The starting design is an antibody Fv modelled against an HMA domain-containing protein from Alphaproteobacteria. Its heavy chain (HC) sits mainly along a target helix, and its light chain (LC) reaches the neighbouring strand.

Target: MKHLLLAASLGLAPVALQADEAETRLHVTGLTCPSCSYIVGTTLKRVDTVEIAEFTEGEAEDGIYVLRYDEAVTDPEALIAAVTGVGYGAALAAGSGS

Starting design: VH: QVQLQESGPGLVKPSETLSLTCTVSGFSISSDALVWVRQAPGKGLEWLGVIIYSGMTIYNTPFTSRLTISVDTSKNQFSLKLSSVTAADTAVYYCARIDNFAFDHWGQGTLVTVSS VL: EIVLTQSPDFQSVTPKEKVTITCRASQSVYRFLHWYQQKPDQSPKLLIKHNSKLESGIPSRFSGSGSGTDFTLTINSLEAEDAATYYCQQDDGKPITFGQGTKLEIK

Modelled complex:
Amino acid sequence: MKHLLLAASLGLAPVALQADEAETRLHVTGLTCPSCSYIVGTTLKRVDTVEIAEFTEGEAEDGIYVLRYDEAVTDPEALIAAVTGVGYGAALAAGSGS
Amino acid sequence: QVQLQESGPGLVKPSETLSLTCTVSGFSISSDALVWVRQAPGKGLEWLGVIIYSGMTIYNTPFTSRLTISVDTSKNQFSLKLSSVTAADTAVYYCARIDNFAFDHWGQGTLVTVSS
Amino acid sequence: EIVLTQSPDFQSVTPKEKVTITCRASQSVYRFLHWYQQKPDQSPKLLIKHNSKLESGIPSRFSGSGSGTDFTLTINSLEAEDAATYYCQQDDGKPITFGQGTKLEIK
Repeated sequence: MKHLLLAASLGLAPVALQADEAETRLHVTGLTCPSCSYIVGTTLKRVDTVEIAEFTEGEAEDGIYVLRYDEAVTDPEALIAAVTGVGYGAALAAGSGS
Repeated sequence: QVQLQESGPGLVKPSETLSLTCTVSGFSISSDALVWVRQAPGKGLEWLGVIIYSGMTIYNTPFTSRLTISVDTSKNQFSLKLSSVTAADTAVYYCARIDNFAFDHWGQGTLVTVSS
Repeated sequence: EIVLTQSPDFQSVTPKEKVTITCRASQSVYRFLHWYQQKPDQSPKLLIKHNSKLESGIPSRFSGSGSGTDFTLTINSLEAEDAATYYCQQDDGKPITFGQGTKLEIK
């Protein structure tokens, strides 16, 4: 995500400010059933501003969620808490950052 | 072998409640989610809602006031109730299992006709 | 609500031809787009999940591509049994929505 720096001069410029969007890769474990990844995904999408950009299945009943969110509104701790709150394991994965 | 089978009355009178069950086998409903989808004759597919094991349901917006989806784990059954039906609710009703965000197994469907 | 618009609505094709069907989303669905085949009087059958992952048991002549808003289902060397209606479906927004369908007939 590129941020826009606008040098103001006289003129019409509807400024499309970039939100405080962040991207986090979340490693989720305990996906022992076919719908488990959907259950976790639905839970994550209930966290304010959160979107799932990608889900990749792992080989050990686990997977990686690539999550985008407004970092002014939520943070990785809230994402982890949402997943663990419904009974799955969660931790930040490599490449997590804003 | 995953199997889903819808059952219920084929004919429902206007203003009454449409009730269907989906009986499942070959997977545990205690850890899964199930969707209901319908298809009016000659039309496309319409998602109705999903029930997740925790008891959480998500309904398509037009149906939030009329639709109830429930589960009975002791019978391996999911249920759908749609109240105050009209002819517009005539459709084939399907239940389906979710696998990784897609609907990988579908029931055969059951036609429900709303008519006097 | 995310609207999925398929093209074409209908196509008549000759066996062994390559067929492409498109699905355009009204906003990005990233890779959460799935394809189903439905033959007359049958339930839908999952072909491709997550844009490009071929479901087990589906012939390799089927493939999917795209991301974001523009997706394509391709059938290489079409066979007579591929006569069906094809639907795309997204699960990145609320509610879950389907495309209107594309009917293929074999000449």

Numbering is sequential along each chain. Binder residues carry HC or LC, and unlabelled residues are the target's. All structures and effects on binding are computed predictions, not measurements.

HC Asp32 and HC Ala33 hydrogen-bond to Ser35 at the start of the helix, while CDR-H2 meets Tyr38, Ile39 and Arg46. CDR-H3 covers Pro34 and spans helix and strand, with HC Phe101 against Ser37, Tyr38, Gly41 and Phe55. LC Tyr30 and LC Phe32 follow the strand from Glu51 to Phe55, and LC Asp91 contacts Tyr38 and Lys45.

Q: In CDR-H3, HC Ile98 rests on Tyr38, and HC Asp99 touches Pro34 near Glu57. Do HC I98R and HC D99Y make a better binder?

A: No, the predicted binder is far poorer, and the start remains the baseline. No reliable pose emerges. Two larger side chains may overcrowd the loop, but their effects cannot be separated.

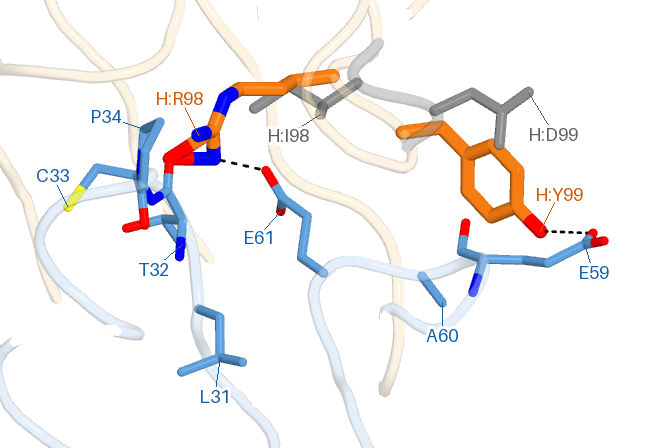
HC I98R and HC D99Y near Cys33, Pro34 and Glu59, with the old binder overlaid on the new pose, old side chains gray, new ones orange and target residues blue. These views use one predicted model apiece and draw its polar contacts as dashes; a bond that most other predictions lack is treated as absent in the text.

Q: HC Val50 in CDR-H2 also lies against Tyr38. What is HC V50H likely to do to binding?

A: Likely diminish it greatly. The binder cannot be placed with confidence. A polar ring may fit badly where a small hydrophobic group meets the tyrosine.

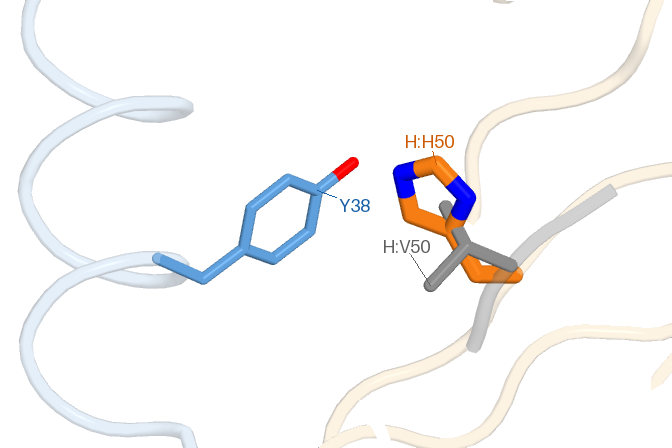
HC V50H beside Tyr38.

Q: HC Ala33 hydrogen-bonds through its backbone to Ser35. HC Asn100 bonds backbone to backbone with Pro34 and touches Phe55 and Glu57. What happens to binding with HC A33H and HC N100F?

A: It likely drops sharply, and the pose is uncertain. Backbone bonds need a close approach, which either new ring could obstruct.

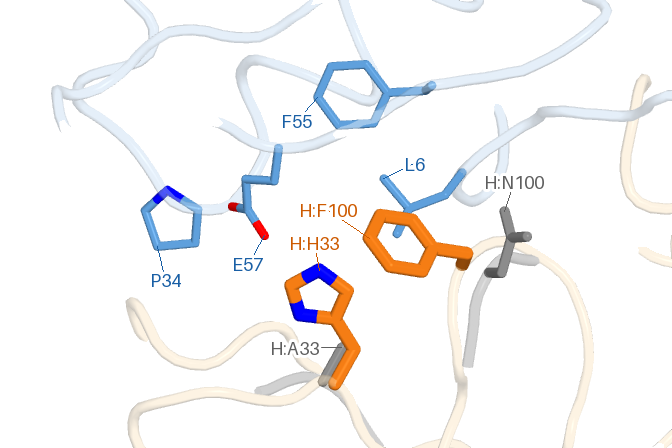
HC A33H and HC N100F with Pro34, Phe55 and Glu57, the old binder overlaid on the new pose.

Q: HC Ser31 in CDR-H1 grazes Cys33, Ser35, Cys36 and Ile39, while LC Lys53 in CDR-L2 has no consistent contact. Do HC S31T and LC K53Q improve on the baseline?

A: No, the designs are predicted to be on par, so neither edit is kept. HC Thr31 only brushes Cys33 and Ile39, and LC Gln53 stays unengaged. An extra methyl group apparently adds little.

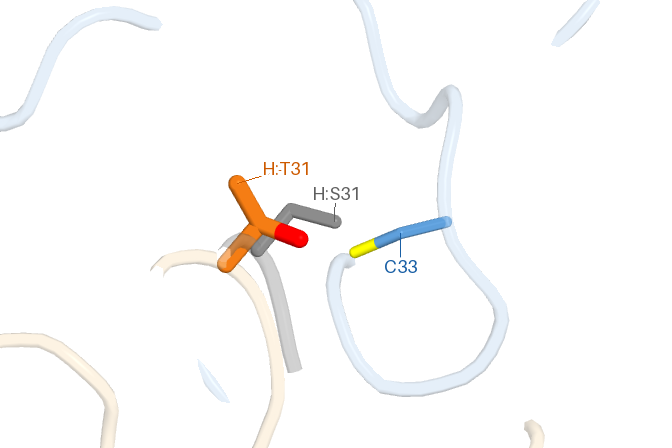
HC S31T beside Cys33.

Q: HC Asp99 touches Pro34 close to the similarly charged Glu57. LC Tyr30 in CDR-L1 hydrogen-bonds to Glu51 and rests on Ala53. What are HC D99S and LC Y30H likely to do to binding?

A: Likely enhance it, and both enter the baseline. HC Ser99 still touches Pro34, while LC His30 retains both contacts and also packs against Glu51. Nearby, LC Arg31 gains contact with Glu54, and the LC Asp92 backbone bonds to Lys45. Less charge repulsion, a closer fit on the strand, or both could be responsible.

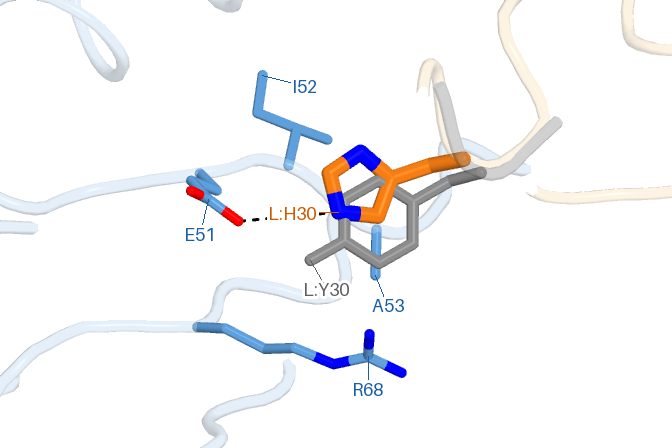
LC Y30H with Glu51, Ile52, Ala53 and Arg68.

Q: HC Met56 in CDR-H2 lies against Arg46, and HC Ile98 against Tyr38. What happens to binding with HC M56Q and HC I98H?

A: It likely falls steeply, with no dependable pose. Both edits make a hydrophobic contact residue more polar, so either may spoil the packing.

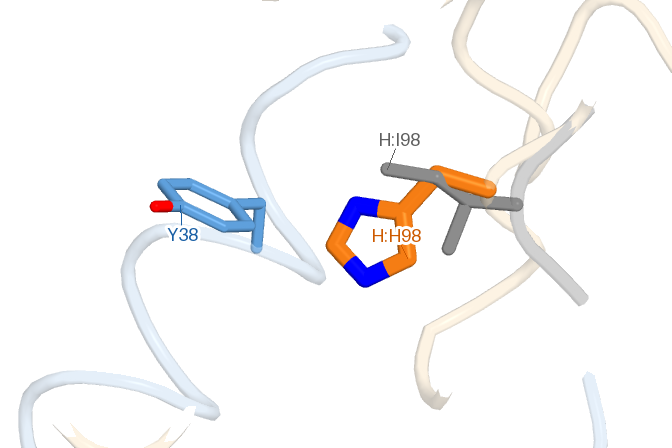
HC I98H near Tyr38, the old binder overlaid on the new pose.

Q: LC Phe32 in CDR-L1 covers Ile52, Glu54 and Phe55. Is the LC F32E design a better binder than the baseline?

A: No, it is predicted to be much poorer, and its placement is unresolved. Glutamate removes a broad aromatic surface and probably brings a negative charge close to Glu54.

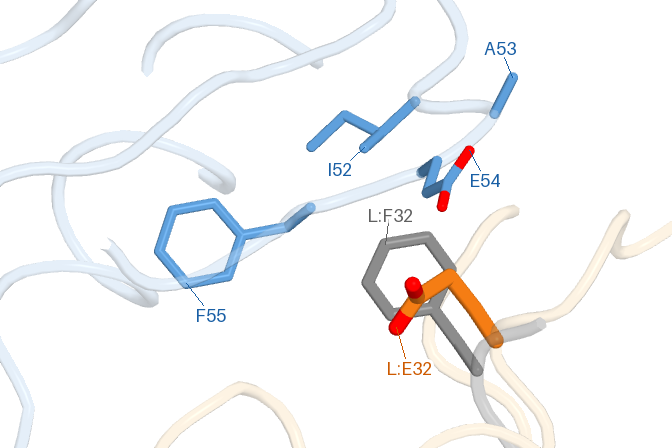
LC F32E with Ile52, Ala53, Glu54 and Phe55.

Q: HC Asp32 in CDR-H1 touches Pro34 and hydrogen-bonds to the backbone and side chain of Ser35. What is HC D32K likely to do to binding?

A: Likely weaken it severely. No trustworthy pose is available, but lysine may be too long for this spot, and the start of a helix generally disfavors positive charge.

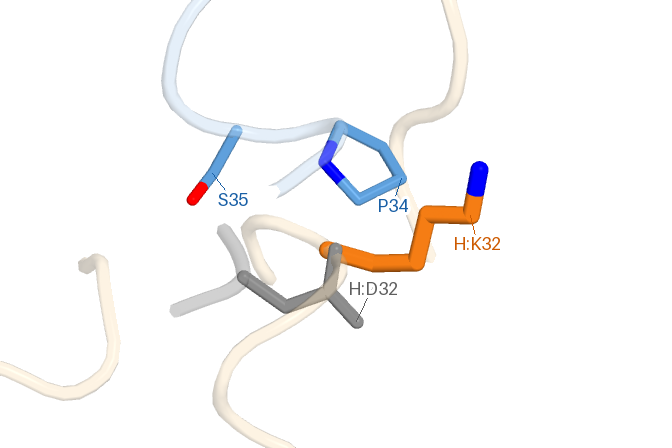
HC D32K near Pro34 and Ser35, the old binder overlaid on the new pose.

Q: HC Tyr53 in CDR-H2 rests on Ile39, and HC Arg97 in CDR-H3 on Pro34. What happens to binding with HC Y53W and HC R97M?

A: It likely goes down. HC Trp53 only skims Ile39, HC Met97 keeps the Pro34 contact, and HC Asn100 loses Glu57. The larger ring may sit less well, or losing the arginine may shift CDR-H3.

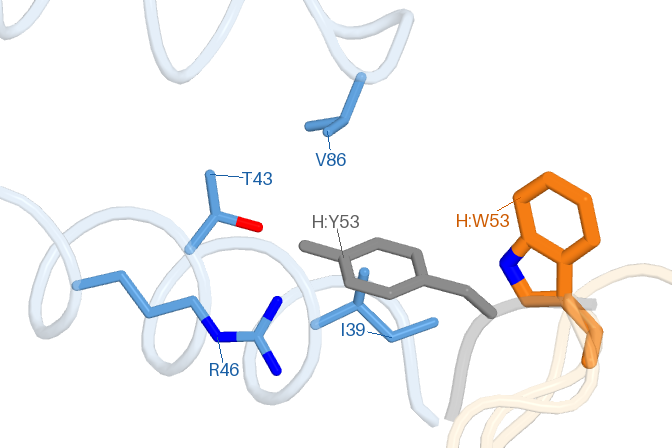
HC Y53W with Ile39, Thr43, Arg46 and Val86.

Q: HC Ser31 makes only glancing contact with Cys33 and Ile39. Does HC S31R give a better binder?

A: Yes, it is predicted to bind better and becomes the baseline. HC Arg31 hydrogen-bonds to Thr32 and Tyr88 and lies against Cys33 and Tyr88. Its length seems to extend the interface onto target loops that serine hardly reaches.

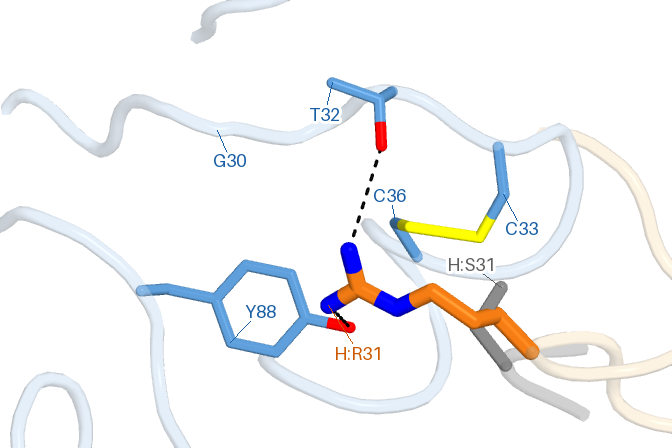
HC S31R with Thr32, Cys33, Cys36 and Tyr88.

Q: HC Val50 now only brushes Tyr38, and HC Ser99 sits on Pro34. What are HC V50W and HC S99M likely to do to binding?

A: Likely diminish it greatly. HC Trp50 meets Tyr38 and Thr42, and HC Met99 stays on Pro34. HC Asp32, HC Asn100 and HC Phe101 gain contacts with Pro34, Ser37 and Tyr65 respectively, but HC Ile98 loses a backbone bond to Ser35. The contacts do not readily explain so large a drop, though added bulk may distort the fit.

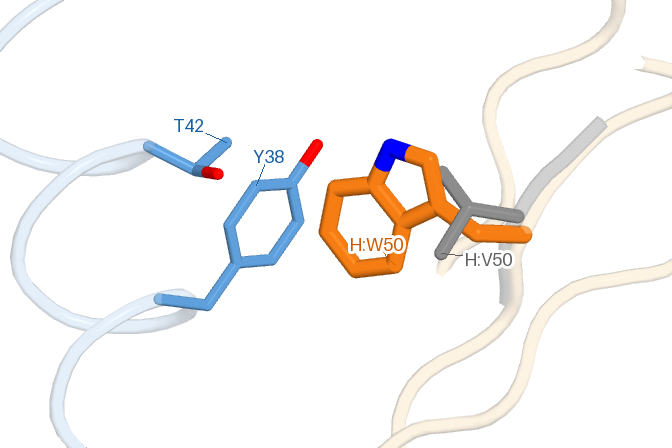
HC V50W with Tyr38 and Thr42.

Q: LC Lys94 in CDR-L3 has no lasting contact with the target. What happens to binding with LC K94D?

A: It likely goes up, and the edit joins the baseline. LC Asp94 just grazes Tyr38, while HC Phe101 loses Gly41 and LC Asp92 loses a salt bridge to Lys45. These changes do not explain the gain. A more negative loop might suit Lys45 and Arg46 at longer range.

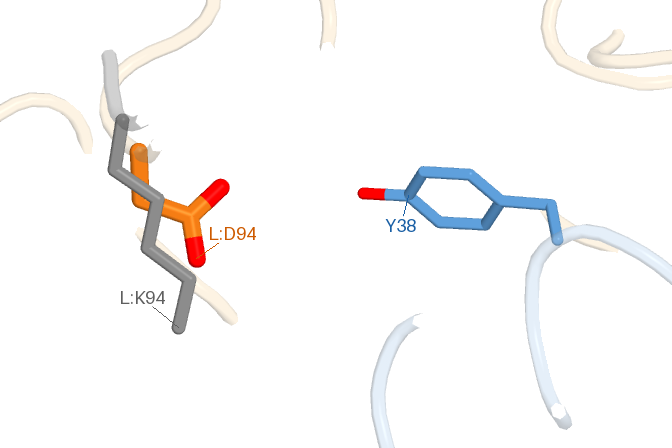
LC K94D beside Tyr38.

Q: In this baseline, HC Asp32 touches Pro34 and Ser35 only lightly. Is the HC D32Y design a better binder?

A: No, it is predicted to be far poorer. HC Tyr32 presses on Pro34, while LC Phe32 loses Glu54. As with lysine, a large side chain here may disturb how the binder sits.

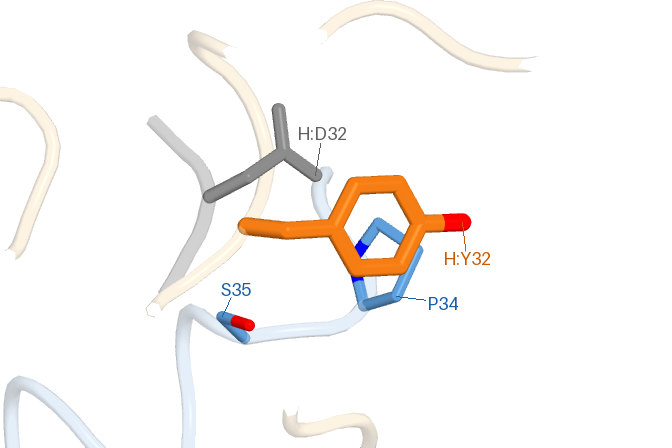
HC D32Y with Pro34 and Ser35.

Q: HC Arg31 currently lies against Cys33 and Tyr88. What is HC R31H likely to do to binding?

A: Likely nothing, so arginine stays. HC His31 keeps the Cys33 contact without Tyr88, suggesting that firm contact with Cys33 may be enough.

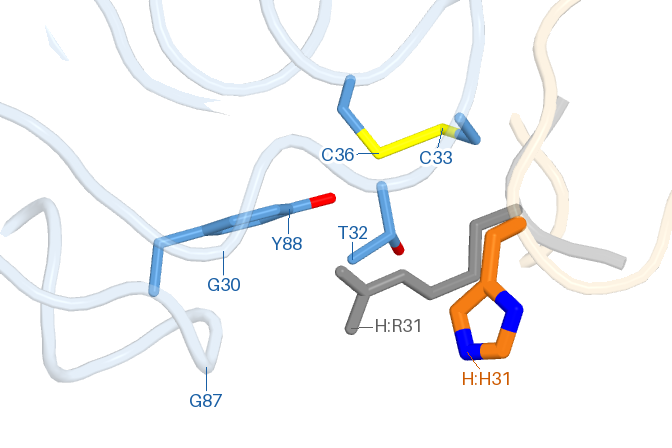
HC R31H with Thr32, Cys33 and Tyr88.

Q: With HC Arg31 on Cys33 and Tyr88, and HC Ser99 on Pro34, what happens to binding after HC R31S and HC S99Q?

A: It likely goes down. HC Ser31 merely skims Cys33, Ser35, Cys36 and Ile39. HC Gln99 keeps Pro34 and hydrogen-bonds to Glu57, and HC Asp32 settles against Pro34, but HC Ile98 loses its backbone bond to Ser35. Giving up arginine's reach is a plausible cause, though glutamine may contribute.

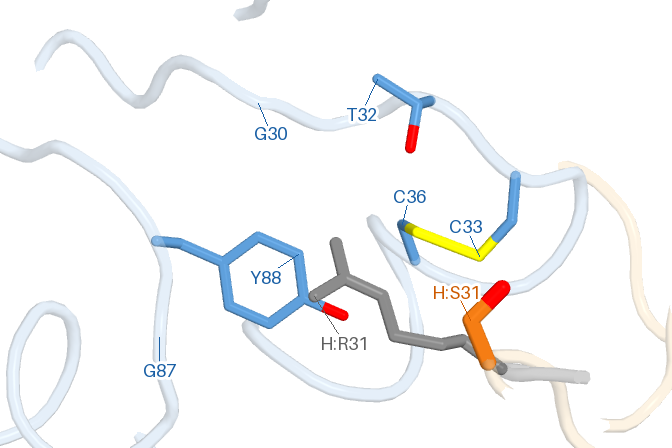
HC R31S with Cys33, Cys36 and Tyr88.

Q: HC Asp32 remains in light contact with Pro34 and Ser35. Does HC D32S make a better binder?

A: No, predicted binding is on par, and aspartate stays. HC Ser32 brushes Ser35. Taken with lysine and tyrosine, this suggests that small size matters more here than negative charge.

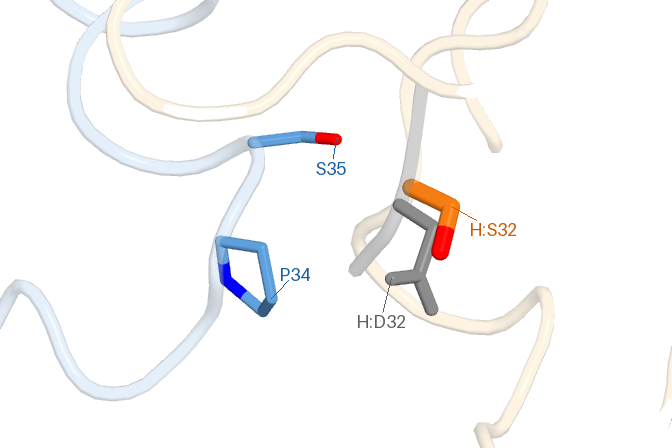
HC D32S with Pro34 and Ser35.

Q: HC Tyr53 leans on Ile39. What is HC Y53F likely to do to binding?

A: Likely nothing, and the baseline keeps tyrosine. HC Phe53 also rests on Ile39, so the ring appears to supply the contact without needing the hydroxyl.

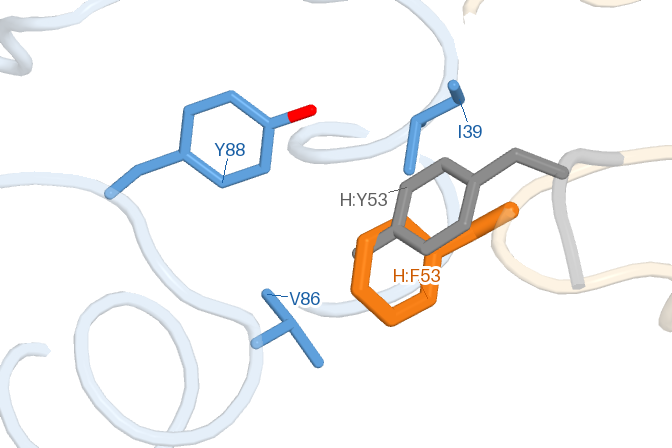
HC Y53F with Ile39, Val86 and Tyr88.

Q: HC Ile98 contacts Tyr38 and bonds through its backbone to Ser35. What happens to binding with HC I98L?

A: It likely falls sharply. HC Leu98 lies against Ser35 and Tyr38, but the hydrogen bond is gone. The two side chains are alike in size and hydrophobicity, so isoleucine's branch next to the backbone may be what holds the loop in shape.

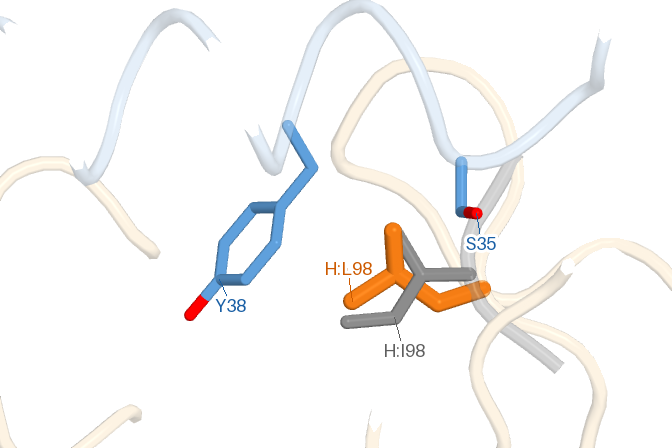
HC I98L with Ser35 and Tyr38.

The best design overall carries HC S31R, HC D99S, LC Y30H and LC K94D. It is predicted to bind far better than the start, with a confidently modelled interface.

Final design: VH: QVQLQESGPGLVKPSETLSLTCTVSGFSISRDALVWVRQAPGKGLEWLGVIIYSGMTIYNTPFTSRLTISVDTSKNQFSLKLSSVTAADTAVYYCARISNFAFDHWGQGTLVTVSS VL: EIVLTQSPDFQSVTPKEKVTITCRASQSVHRFLHWYQQKPDQSPKLLIKHNSKLESGIPSRFSGSGSGTDFTLTINSLEAEDAATYYCQQDDGDPITFGQGTKLEIK

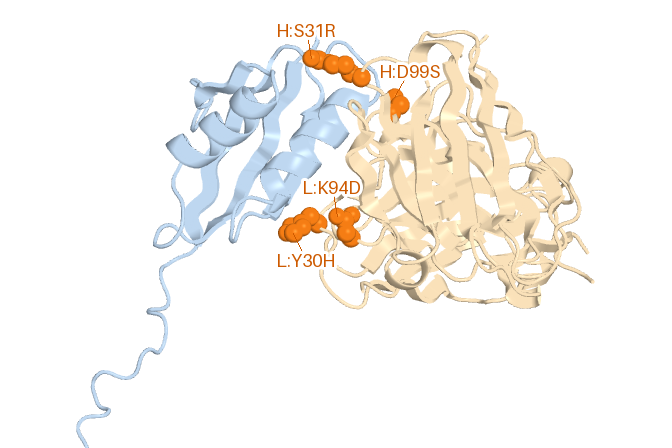
The whole final complex, with the target pale blue, the binder pale orange and side chains that differ from the start as orange spheres.

The predictions favor a binder that fits closely around Pro34, Ser35 and Tyr38, with backbone hydrogen bonds from HC Ala33, HC Ile98 and HC Asn100. Aromatic side chains supply much of the packing: HC Phe101 between helix and strand, LC Phe32 along the strand, and tyrosine or phenylalanine at HC 53 against Ile39.

Around this core, they favor arginine or histidine at HC 31 to reach Cys33, a small residue such as aspartate or serine at HC 32, compact valine at HC 50, and aspartate over lysine at LC 94. Neutral HC Ser99 on Pro34 and LC His30 at Glu51 are supported as a pair.

The changes to avoid, by these predictions, are bulk at HC 32 or HC 50, an acid in place of LC Phe32, and replacement of HC Ile98, even by leucine. On this target, extra contacts are not expected to help if they come at the cost of the close backbone fit at the start of the helix.